# Side-chain choices in a minibinder against an archease protein

The target is an archease domain-containing protein from Atribacterota, and the sequence used may cover just one domain. The binder is a helical minibinder of 67 residues.

Target sequence: MKSYEVLSHTADIGIVAWGKSLEEVFAHSAQGLFYLIAENPCYNLTFETTVAVDGNDYEDLLVTWLNELLYLFDVEQVFLCEFEIKEIGQYFIKARVRGELFNSTKYPLKHSVKACTYYEARVEEQKPDLWRAQFYLDI

Starting binder sequence: MSRLGILEEMQGLVAEANERVRAIHSVLMENMSGFDREEKFRIYRAIKDVANSLRELREILEALKEQ

Predicted complex (target, then binder):
Amino acid sequence: MKSYEVLSHTADIGIVAWGKSLEEVFAHSAQGLFYLIAENPCYNLTFETTVAVDGNDYEDLLVTWLNELLYLFDVEQVFLCEFEIKEIGQYFIKARVRGELFNSTKYPLKHSVKACTYYEARVEEQKPDLWRAQFYLDI
Amino acid sequence: MSRLGILEEMQGLVAEANERVRAIHSVLMENMSGFDREEKFRIYRAIKDVANSLRELREILEALKEQ
Repeated sequence: MKSYEVLSHTADIGIVAWGKSLEEVFAHSAQGLFYLIAENPCYNLTFETTVAVDGNDYEDLLVTWLNELLYLFDVEQVFLCEFEIKEIGQYFIKARVRGELFNSTKYPLKHSVKACTYYEARVEEQKPDLWRAQFYLDI
Repeated sequence: MSRLGILEEMQGLVAEANERVRAIHSVLMENMSGFDREEKFRIYRAIKDVANSLRELREILEALKEQ
């Protein structure tokens, strides 16, 4: 006779992004992340900053890139709309990102994204001019 | 102190806490080479969790002020 039982629960969402270049797939990954956060029309891009992060491989770089964007959402209270990759290489990214002050009363959250995790994260060039990025978000 | 005064005082404290989180984040970002991937992820995730909780609290306080 059991005294207790642990029930399983999952709150992860996975995203796949594609691009013709490493720059583009990282930008599309960021767009996918913010699409999950809210449907913001991005009419007035009054916030702008430079993001520069590095990693130990492209998967680490992707996770670090997306977590830095999530950090900005939380600490600067901004919804990010544009992601201009200035430099990307092994294993660094520098980007100009633009957005606006986030108003959850006007544009309700779709998901409260806590983090991008390393679970099954992958960045690969599937063939010339076709990059694929896969990542999971803790909701 | 009035209800509005209380809510505004809490908002000020939340703003101060947010500035401390920003400072902690800056220290990490300026010194990332001093940490391996696991260490960076643990610290970074904790920083983001605090930032997220402060944003949620700010939203609650704004909603209460509208009542």

The target site includes a helical stretch where acidic residues (Asp60, Glu68, Asp74) lie among Thr64, Asn67, Leu70 and Tyr71. Strands contribute Ala115 and Asp138, and loops add Gln77, Ser104 and Tyr118.

All structures and binding outcomes here are computed predictions, with nothing measured in an assay. Each mutant is compared with the parent, meaning the best design so far.

## 1. M32N

The predicted effect of M32N on affinity is detrimental. Met32, in the binder's first helix, lightly touches target Asp54 and Thr64, while asparagine keeps only the touch on Asp54. A longer, nonpolar side chain may suit the surface near Thr64 better, although such faint contacts explain little. The starting design remains the parent.

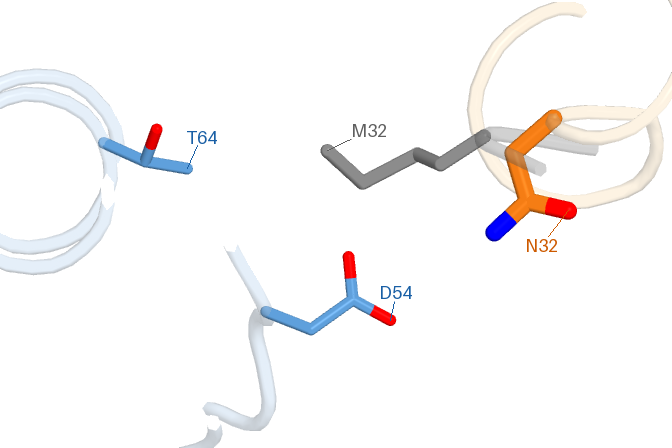
M32N near target Asp54 and Thr64, with the old side chain in gray, the new one in orange and target residues in blue. These views use one predicted model apiece and draw its polar contacts as dashes; the text follows the consensus of the predictions, so the two can differ.

## 2. F41Y

With F41Y applied, binding is predicted to be maintained. Phe41, in the binder's second helix, rests against target Thr117 and Tyr118. Tyrosine retains only the Tyr118 contact, and its hydroxyl finds no hydrogen-bond partner on the target. Packing against Tyr118 may be sufficient. The parent keeps Phe41.

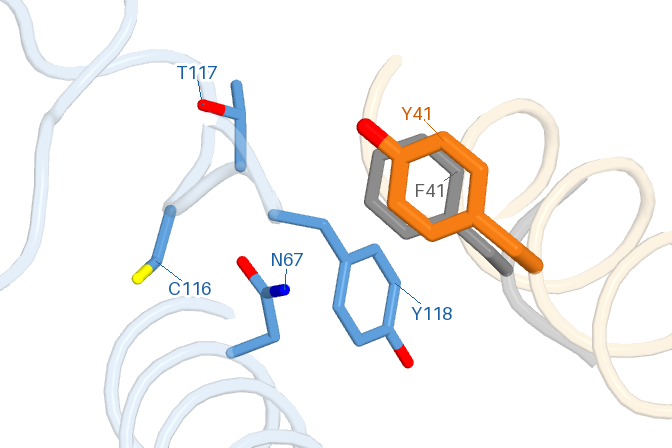
F41Y beside target Asn67, Cys116, Thr117 and Tyr118.

## 3. E59Q

E59Q is expected to leave binding as it is. Glu59, late in the binder's second helix, hydrogen-bonds to Ser104 in a target loop. Glutamine, similar in size but uncharged, only grazes that serine, which suggests that neither the charge nor the bond adds much. The substitution is not kept.

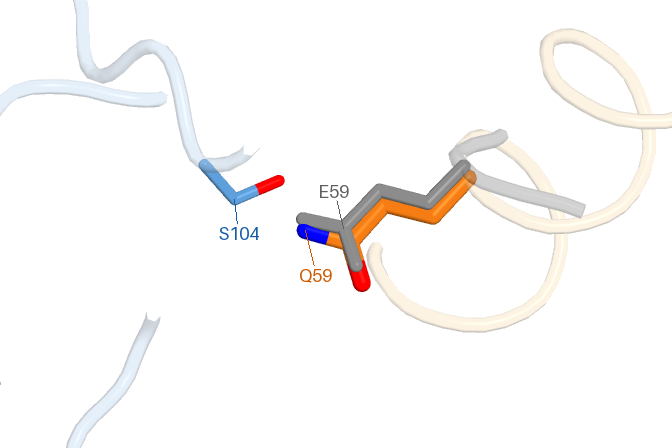
E59Q near target Ser104.

## 4. E59G

In the model, the E59G mutant seems to bind about as strongly as the parent. Glycine removes the side chain, and with it the bond to target Ser104 and any steady target contact. Glycine also tends to destabilize helices, but no cost is apparent this near the chain's end. The binder keeps Glu59.

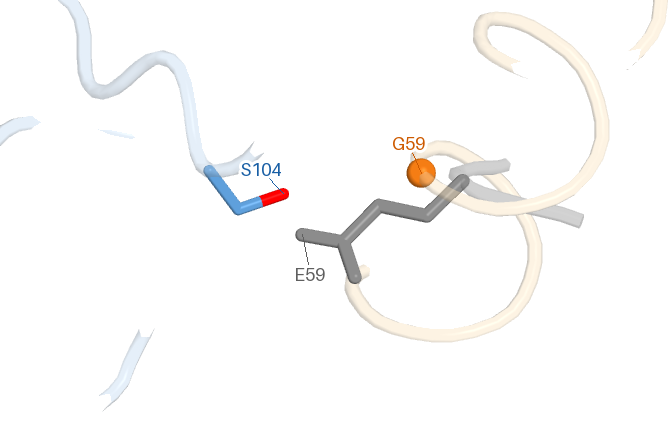
E59G near target Ser104.

## 5. R55V

Predicted affinity following R55V stays at the parent's level. Arg55, in the binder's second helix, lies against target Phe73 and Asp74 and forms a salt bridge with the latter. Valine gives these up and meets target Gln77 instead.

Elsewhere, binder Met32 and Lys40 gain contacts with target Thr64, while binder Asn18 loses its bond to the backbone of target Val75. Such gains and losses may offset each other. The parent is unchanged.

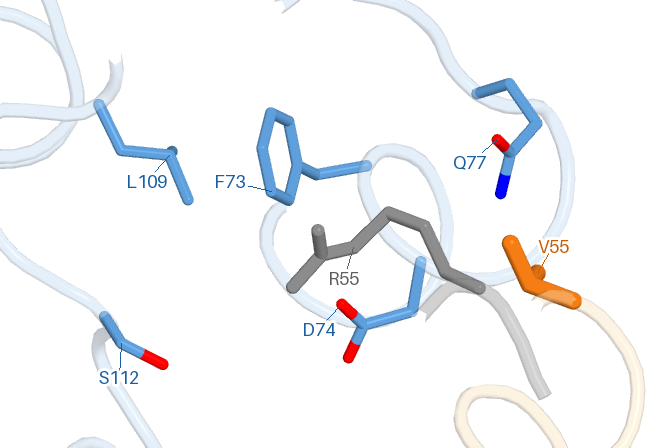
R55V among target Phe73, Asp74, Gln77, Leu109 and Ser112.

## 6. V21W

The computed effect of V21W on affinity is unfavorable. Val21, in the binder's first helix, makes only marginal contact with target Tyr71, and the much larger tryptophan does no more. Binder Ala51 now meets Tyr71, while binder Asn52 loses its hydrogen bond to target Asp74. The indole may disturb its neighbors without adding useful packing itself. Val21 stays.

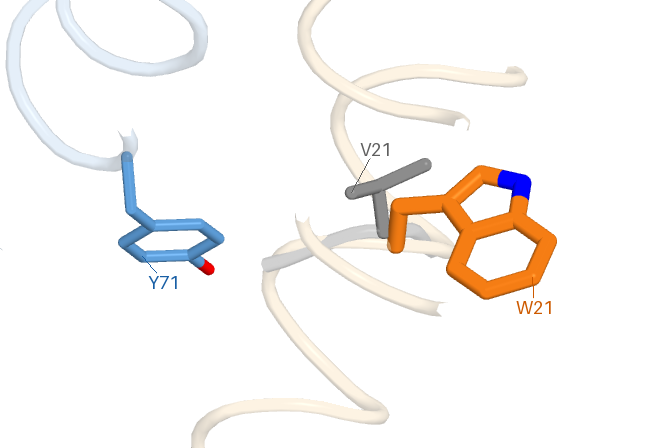
V21W beside target Tyr71.

## 7. E59H

With E59H in place, modelled binding is essentially unchanged. Histidine loses the bond to target Ser104 and finds no lasting partner on the target. Glutamine, glycine and histidine all give the same outcome, so binder position 59 appears to contribute little. The starting design is still the parent.

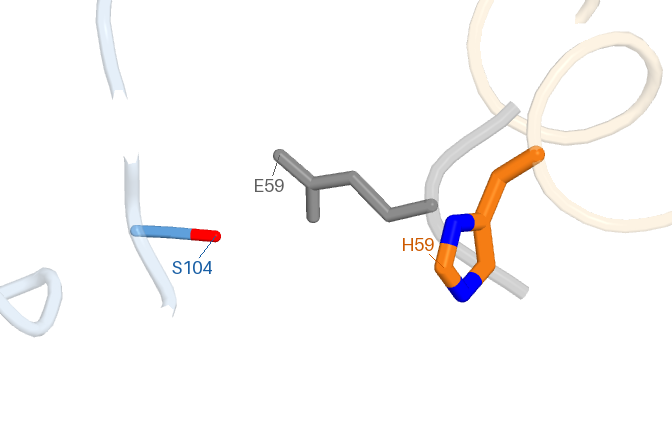
E59H near target Ser104.

## 8. Y44M

Y44M is expected to improve binding greatly. Tyr44, in the binder's second helix, both packs against and hydrogen-bonds to target Asn67 and Glu68. Methionine gives up the hydrogen bonds, keeps the packing and also reaches target Thr64. One turn away, binder Lys40 gains hydrogen bonds to Thr64 and the backbone of target Asp54, although binder Lys48 and Asn52 lose some contacts.

A slender, flexible side chain plausibly lets the helix settle better than a rigid ring does. Hydrogen bonds need not be a net benefit, since their partners must first shed water. This mutant becomes the parent.

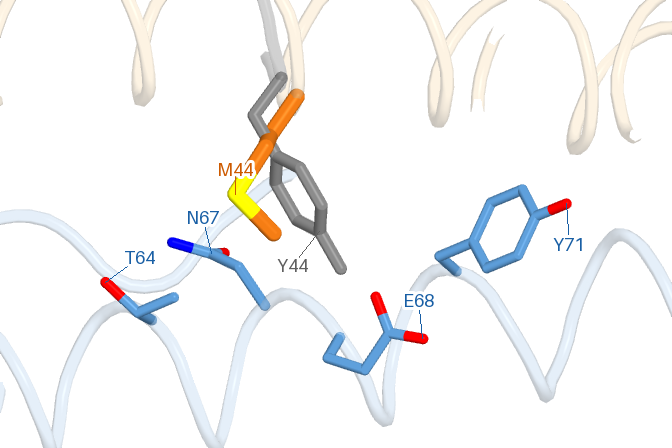
Y44M against target Thr64, Asn67, Glu68 and Tyr71.

## 9. K40R

The K40R mutant appears, by prediction, to bind far less strongly than the parent. Binder Lys40 forms a salt bridge with target Asp60 and hydrogen-bonds to target Thr64 and the Asp54 backbone. Arginine preserves only the salt bridge, and binder Met44 loses its packing against target Thr64, Asn67 and Glu68.

The charge is the same, so shape is the likely cause: the broad guanidinium group may fit poorly and displace the neighboring turn. Lys40 stays.

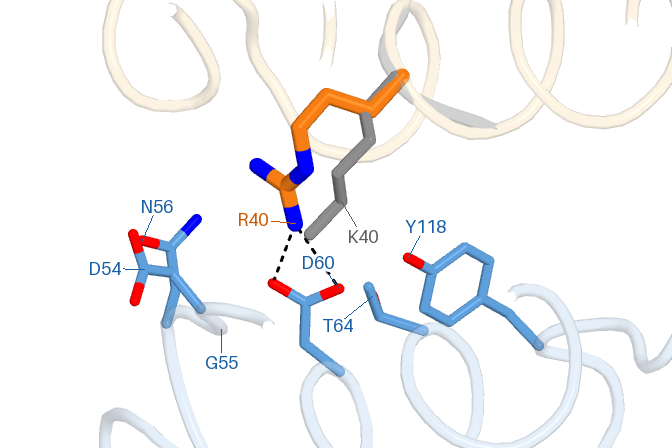
K40R among target Asp54, Gly55, Asn56, Asp60, Thr64 and Tyr118.

## 10. V21Y

Relative to the parent, computed affinity decreases following V21Y. Where valine skims target Tyr71, tyrosine leans on target Val75. Although some contacts form elsewhere, binder Asn18 loses its bond to the Val75 backbone, and binder Lys40 and Met44 no longer pack against target Thr64. Together with V21W, this suggests that a large aromatic ring here shifts the interface unfavorably. The substitution is dropped.

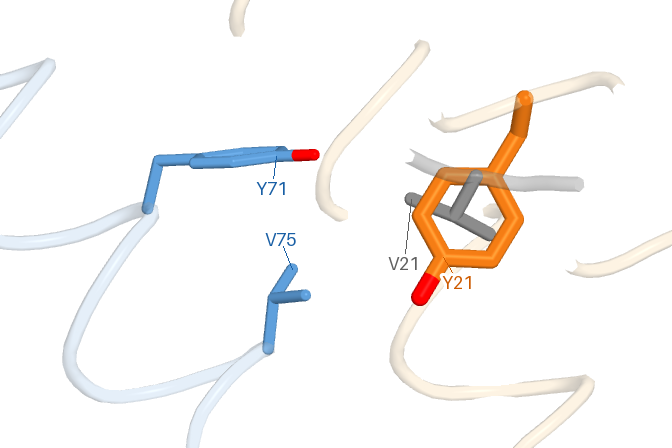
V21Y beside target Tyr71 and Val75.

## 11. K48L

The predicted effect of K48L on affinity is beneficial. In the parent, Lys48 of the binder's second helix contacts target Leu70 and Lys114, forms a salt bridge with Asp74 and bonds to the Val113 backbone. Leucine instead nestles among target Asn67, Leu70, Tyr71 and Ala115. Binder Met44 also exchanges target Thr64 and Glu68 for Tyr71.

This patch is largely nonpolar, so covering it with leucine probably outweighs the lost polar interactions. The new parent carries Y44M+K48L.

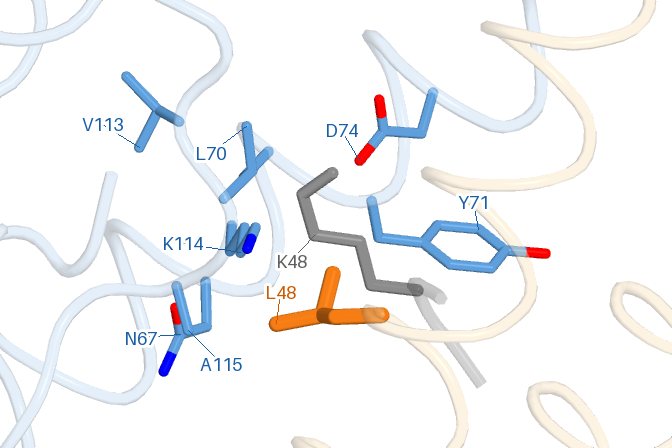
K48L among target Asn67, Leu70, Tyr71, Asp74, Val113, Lys114 and Ala115.

## 12. L48Y

With L48Y applied, predicted binding is sharply reduced. Tyrosine still meets target Asn67 and Tyr71, but leaves Leu70 and Ala115 and hydrogen-bonds to Glu68. Farther along, binder Arg37 moves from target Asp60 and Tyr118 to Asn56. The ring seems too large for the space that leucine fills, and the new hydrogen bond apparently cannot compensate. Leu48 is retained.

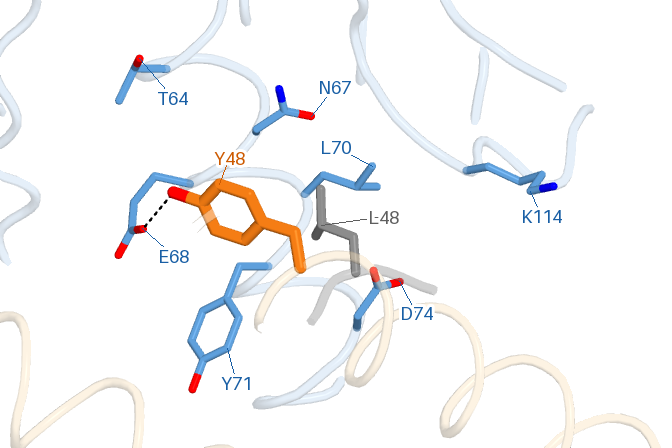
L48Y with target residues including Asn67, Glu68, Leu70 and Tyr71.

## 13. R45Y

R45Y is expected to make little difference to binding. Arg45, in the binder's second helix, rests on target Ala115 and forms a salt bridge with target Asp138. Tyrosine keeps the packing and offers Asp138 a hydrogen bond instead. Reaching these partners may matter more than carrying a charge. The parent keeps Arg45.

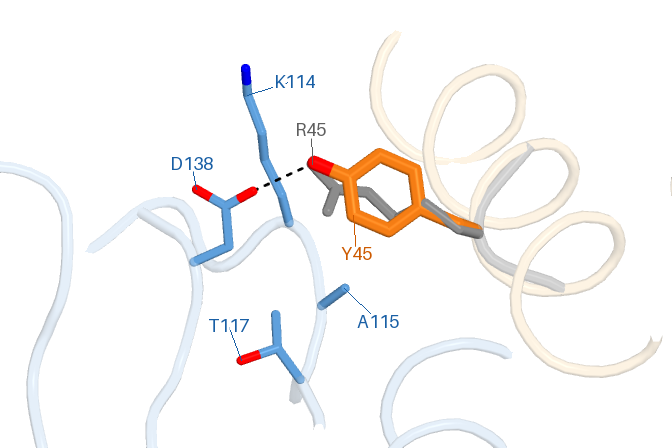
R45Y near target Lys114, Ala115, Thr117 and Asp138.

## 14. A51P

As modelled, the A51P mutant binds much more weakly than the parent. Binder Ala51 only brushes target Asp74 and Val75, and proline packs more closely against both, so the contacts do not explain the loss. The backbone probably does: proline lacks the amide hydrogen that a helix needs, and here it sits in the middle of the second helix. Ala51 stays.

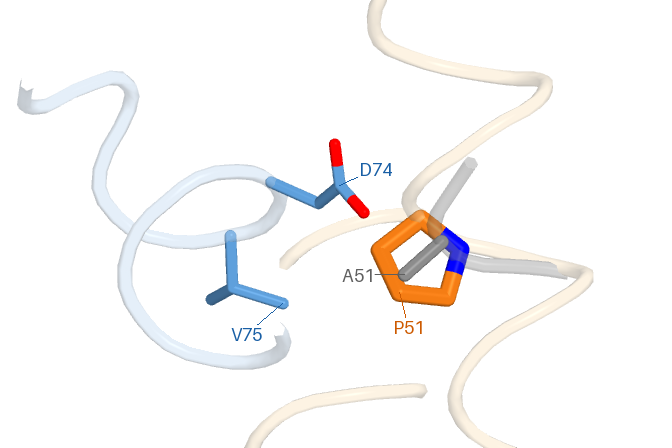
A51P beside target Asp74 and Val75.

## 15. F41L

Predicted affinity following F41L remains close to the parent's. Like tyrosine earlier, leucine loses target Thr117 but stays against Tyr118. Binder Lys40 also loses its bond to the target Asp54 backbone, without evident cost. Binder position 41 therefore seems not to require an aromatic ring. The parent is unchanged.

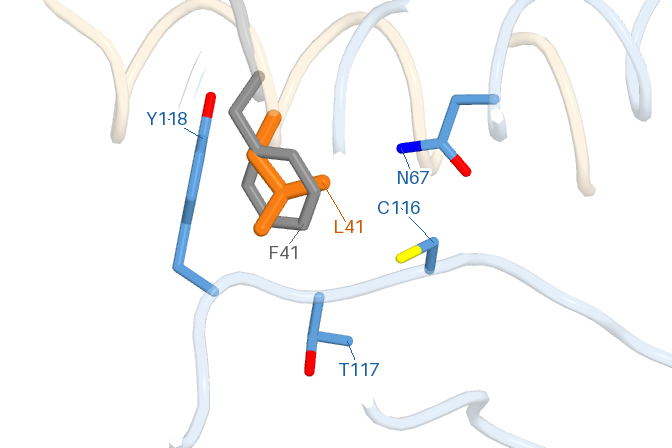
F41L beside target Asn67, Cys116, Thr117 and Tyr118.

## 16. R58H

No effect on affinity is expected from R58H. Arg58, late in the binder's second helix, lies against target Gln77, and histidine adds a hydrogen bond to that contact. Binder Ala51 and Arg55 gain packing against target Asp74, while binder Lys40 loses its bond to the target Asp54 backbone. These changes may be small or may cancel. The substitution is not carried forward.

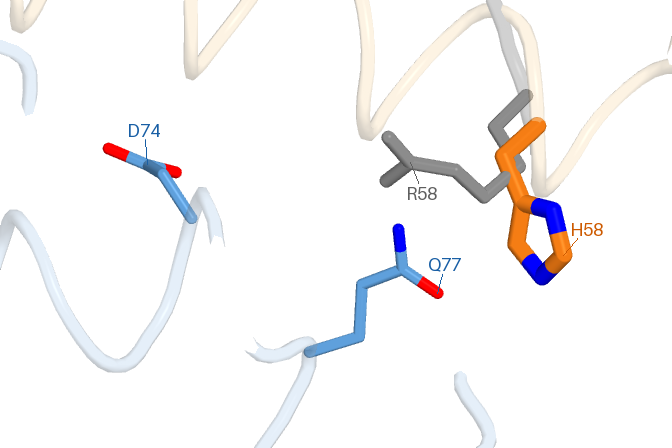
R58H near target Asp74 and Gln77.

## 17. M29R

With M29R applied, computed binding holds steady. Met29, in the binder's first helix, is in slight contact with target Val53 and Glu68, and arginine adds only a light touch on Thr64. Binder Lys40 loses its polar links to target Asp54, Asp60 and Thr64. The contacts do not explain why this is tolerated, which cautions against blaming the K40R outcome on lost hydrogen bonds alone. Met29 stays.

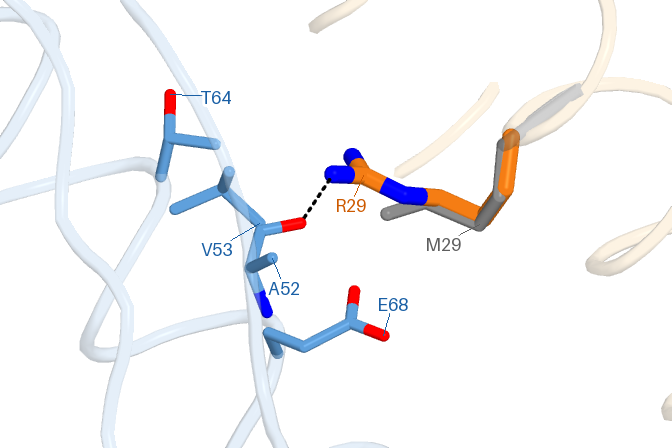
M29R near target Ala52, Val53, Thr64 and Glu68.

## The resulting design

The best design overall is Y44M+K48L. It is predicted to bind far better than the starting design, and its interface is modelled with confidence.

Final binder sequence: MSRLGILEEMQGLVAEANERVRAIHSVLMENMSGFDREEKFRIMRAILDVANSLRELREILEALKEQ

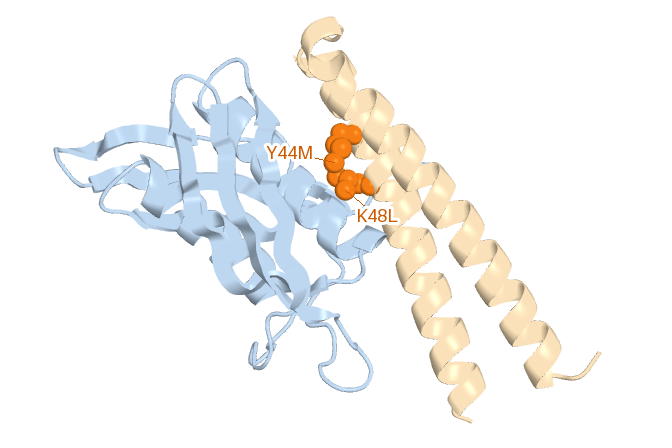
The whole final complex, with the target in pale blue, the binder in pale orange and the Y44M+K48L side chains as orange spheres.

## What this target wants from a binder

The predictions favor medium-sized nonpolar side chains at the center of the binder's second helix. Met44 and Leu48, alongside Ile47, cover the target patch formed by Asn67, Leu70, Tyr71 and Ala115. Beside them, lysine is favored over arginine at binder position 40, facing target Asp54, Asp60 and Thr64.

The first helix supplies polar contacts from binder Asn18, Arg22 and His25 to the target's Val75 backbone, Glu76 and Glu68, respectively. These positions, like Ile47, are not varied, so their importance is untested.

Other binder positions look more forgiving. Position 41 accepts phenylalanine, tyrosine or leucine against target Tyr118, and position 45 accepts arginine or tyrosine toward target Asp138. Positions 29, 55, 58 and 59 tolerate the substitutions tried.

The predictions argue against tyrosine at binder positions 44 and 48, large aromatic rings at 21, asparagine at 32, arginine at 40 and proline within the helix at 51.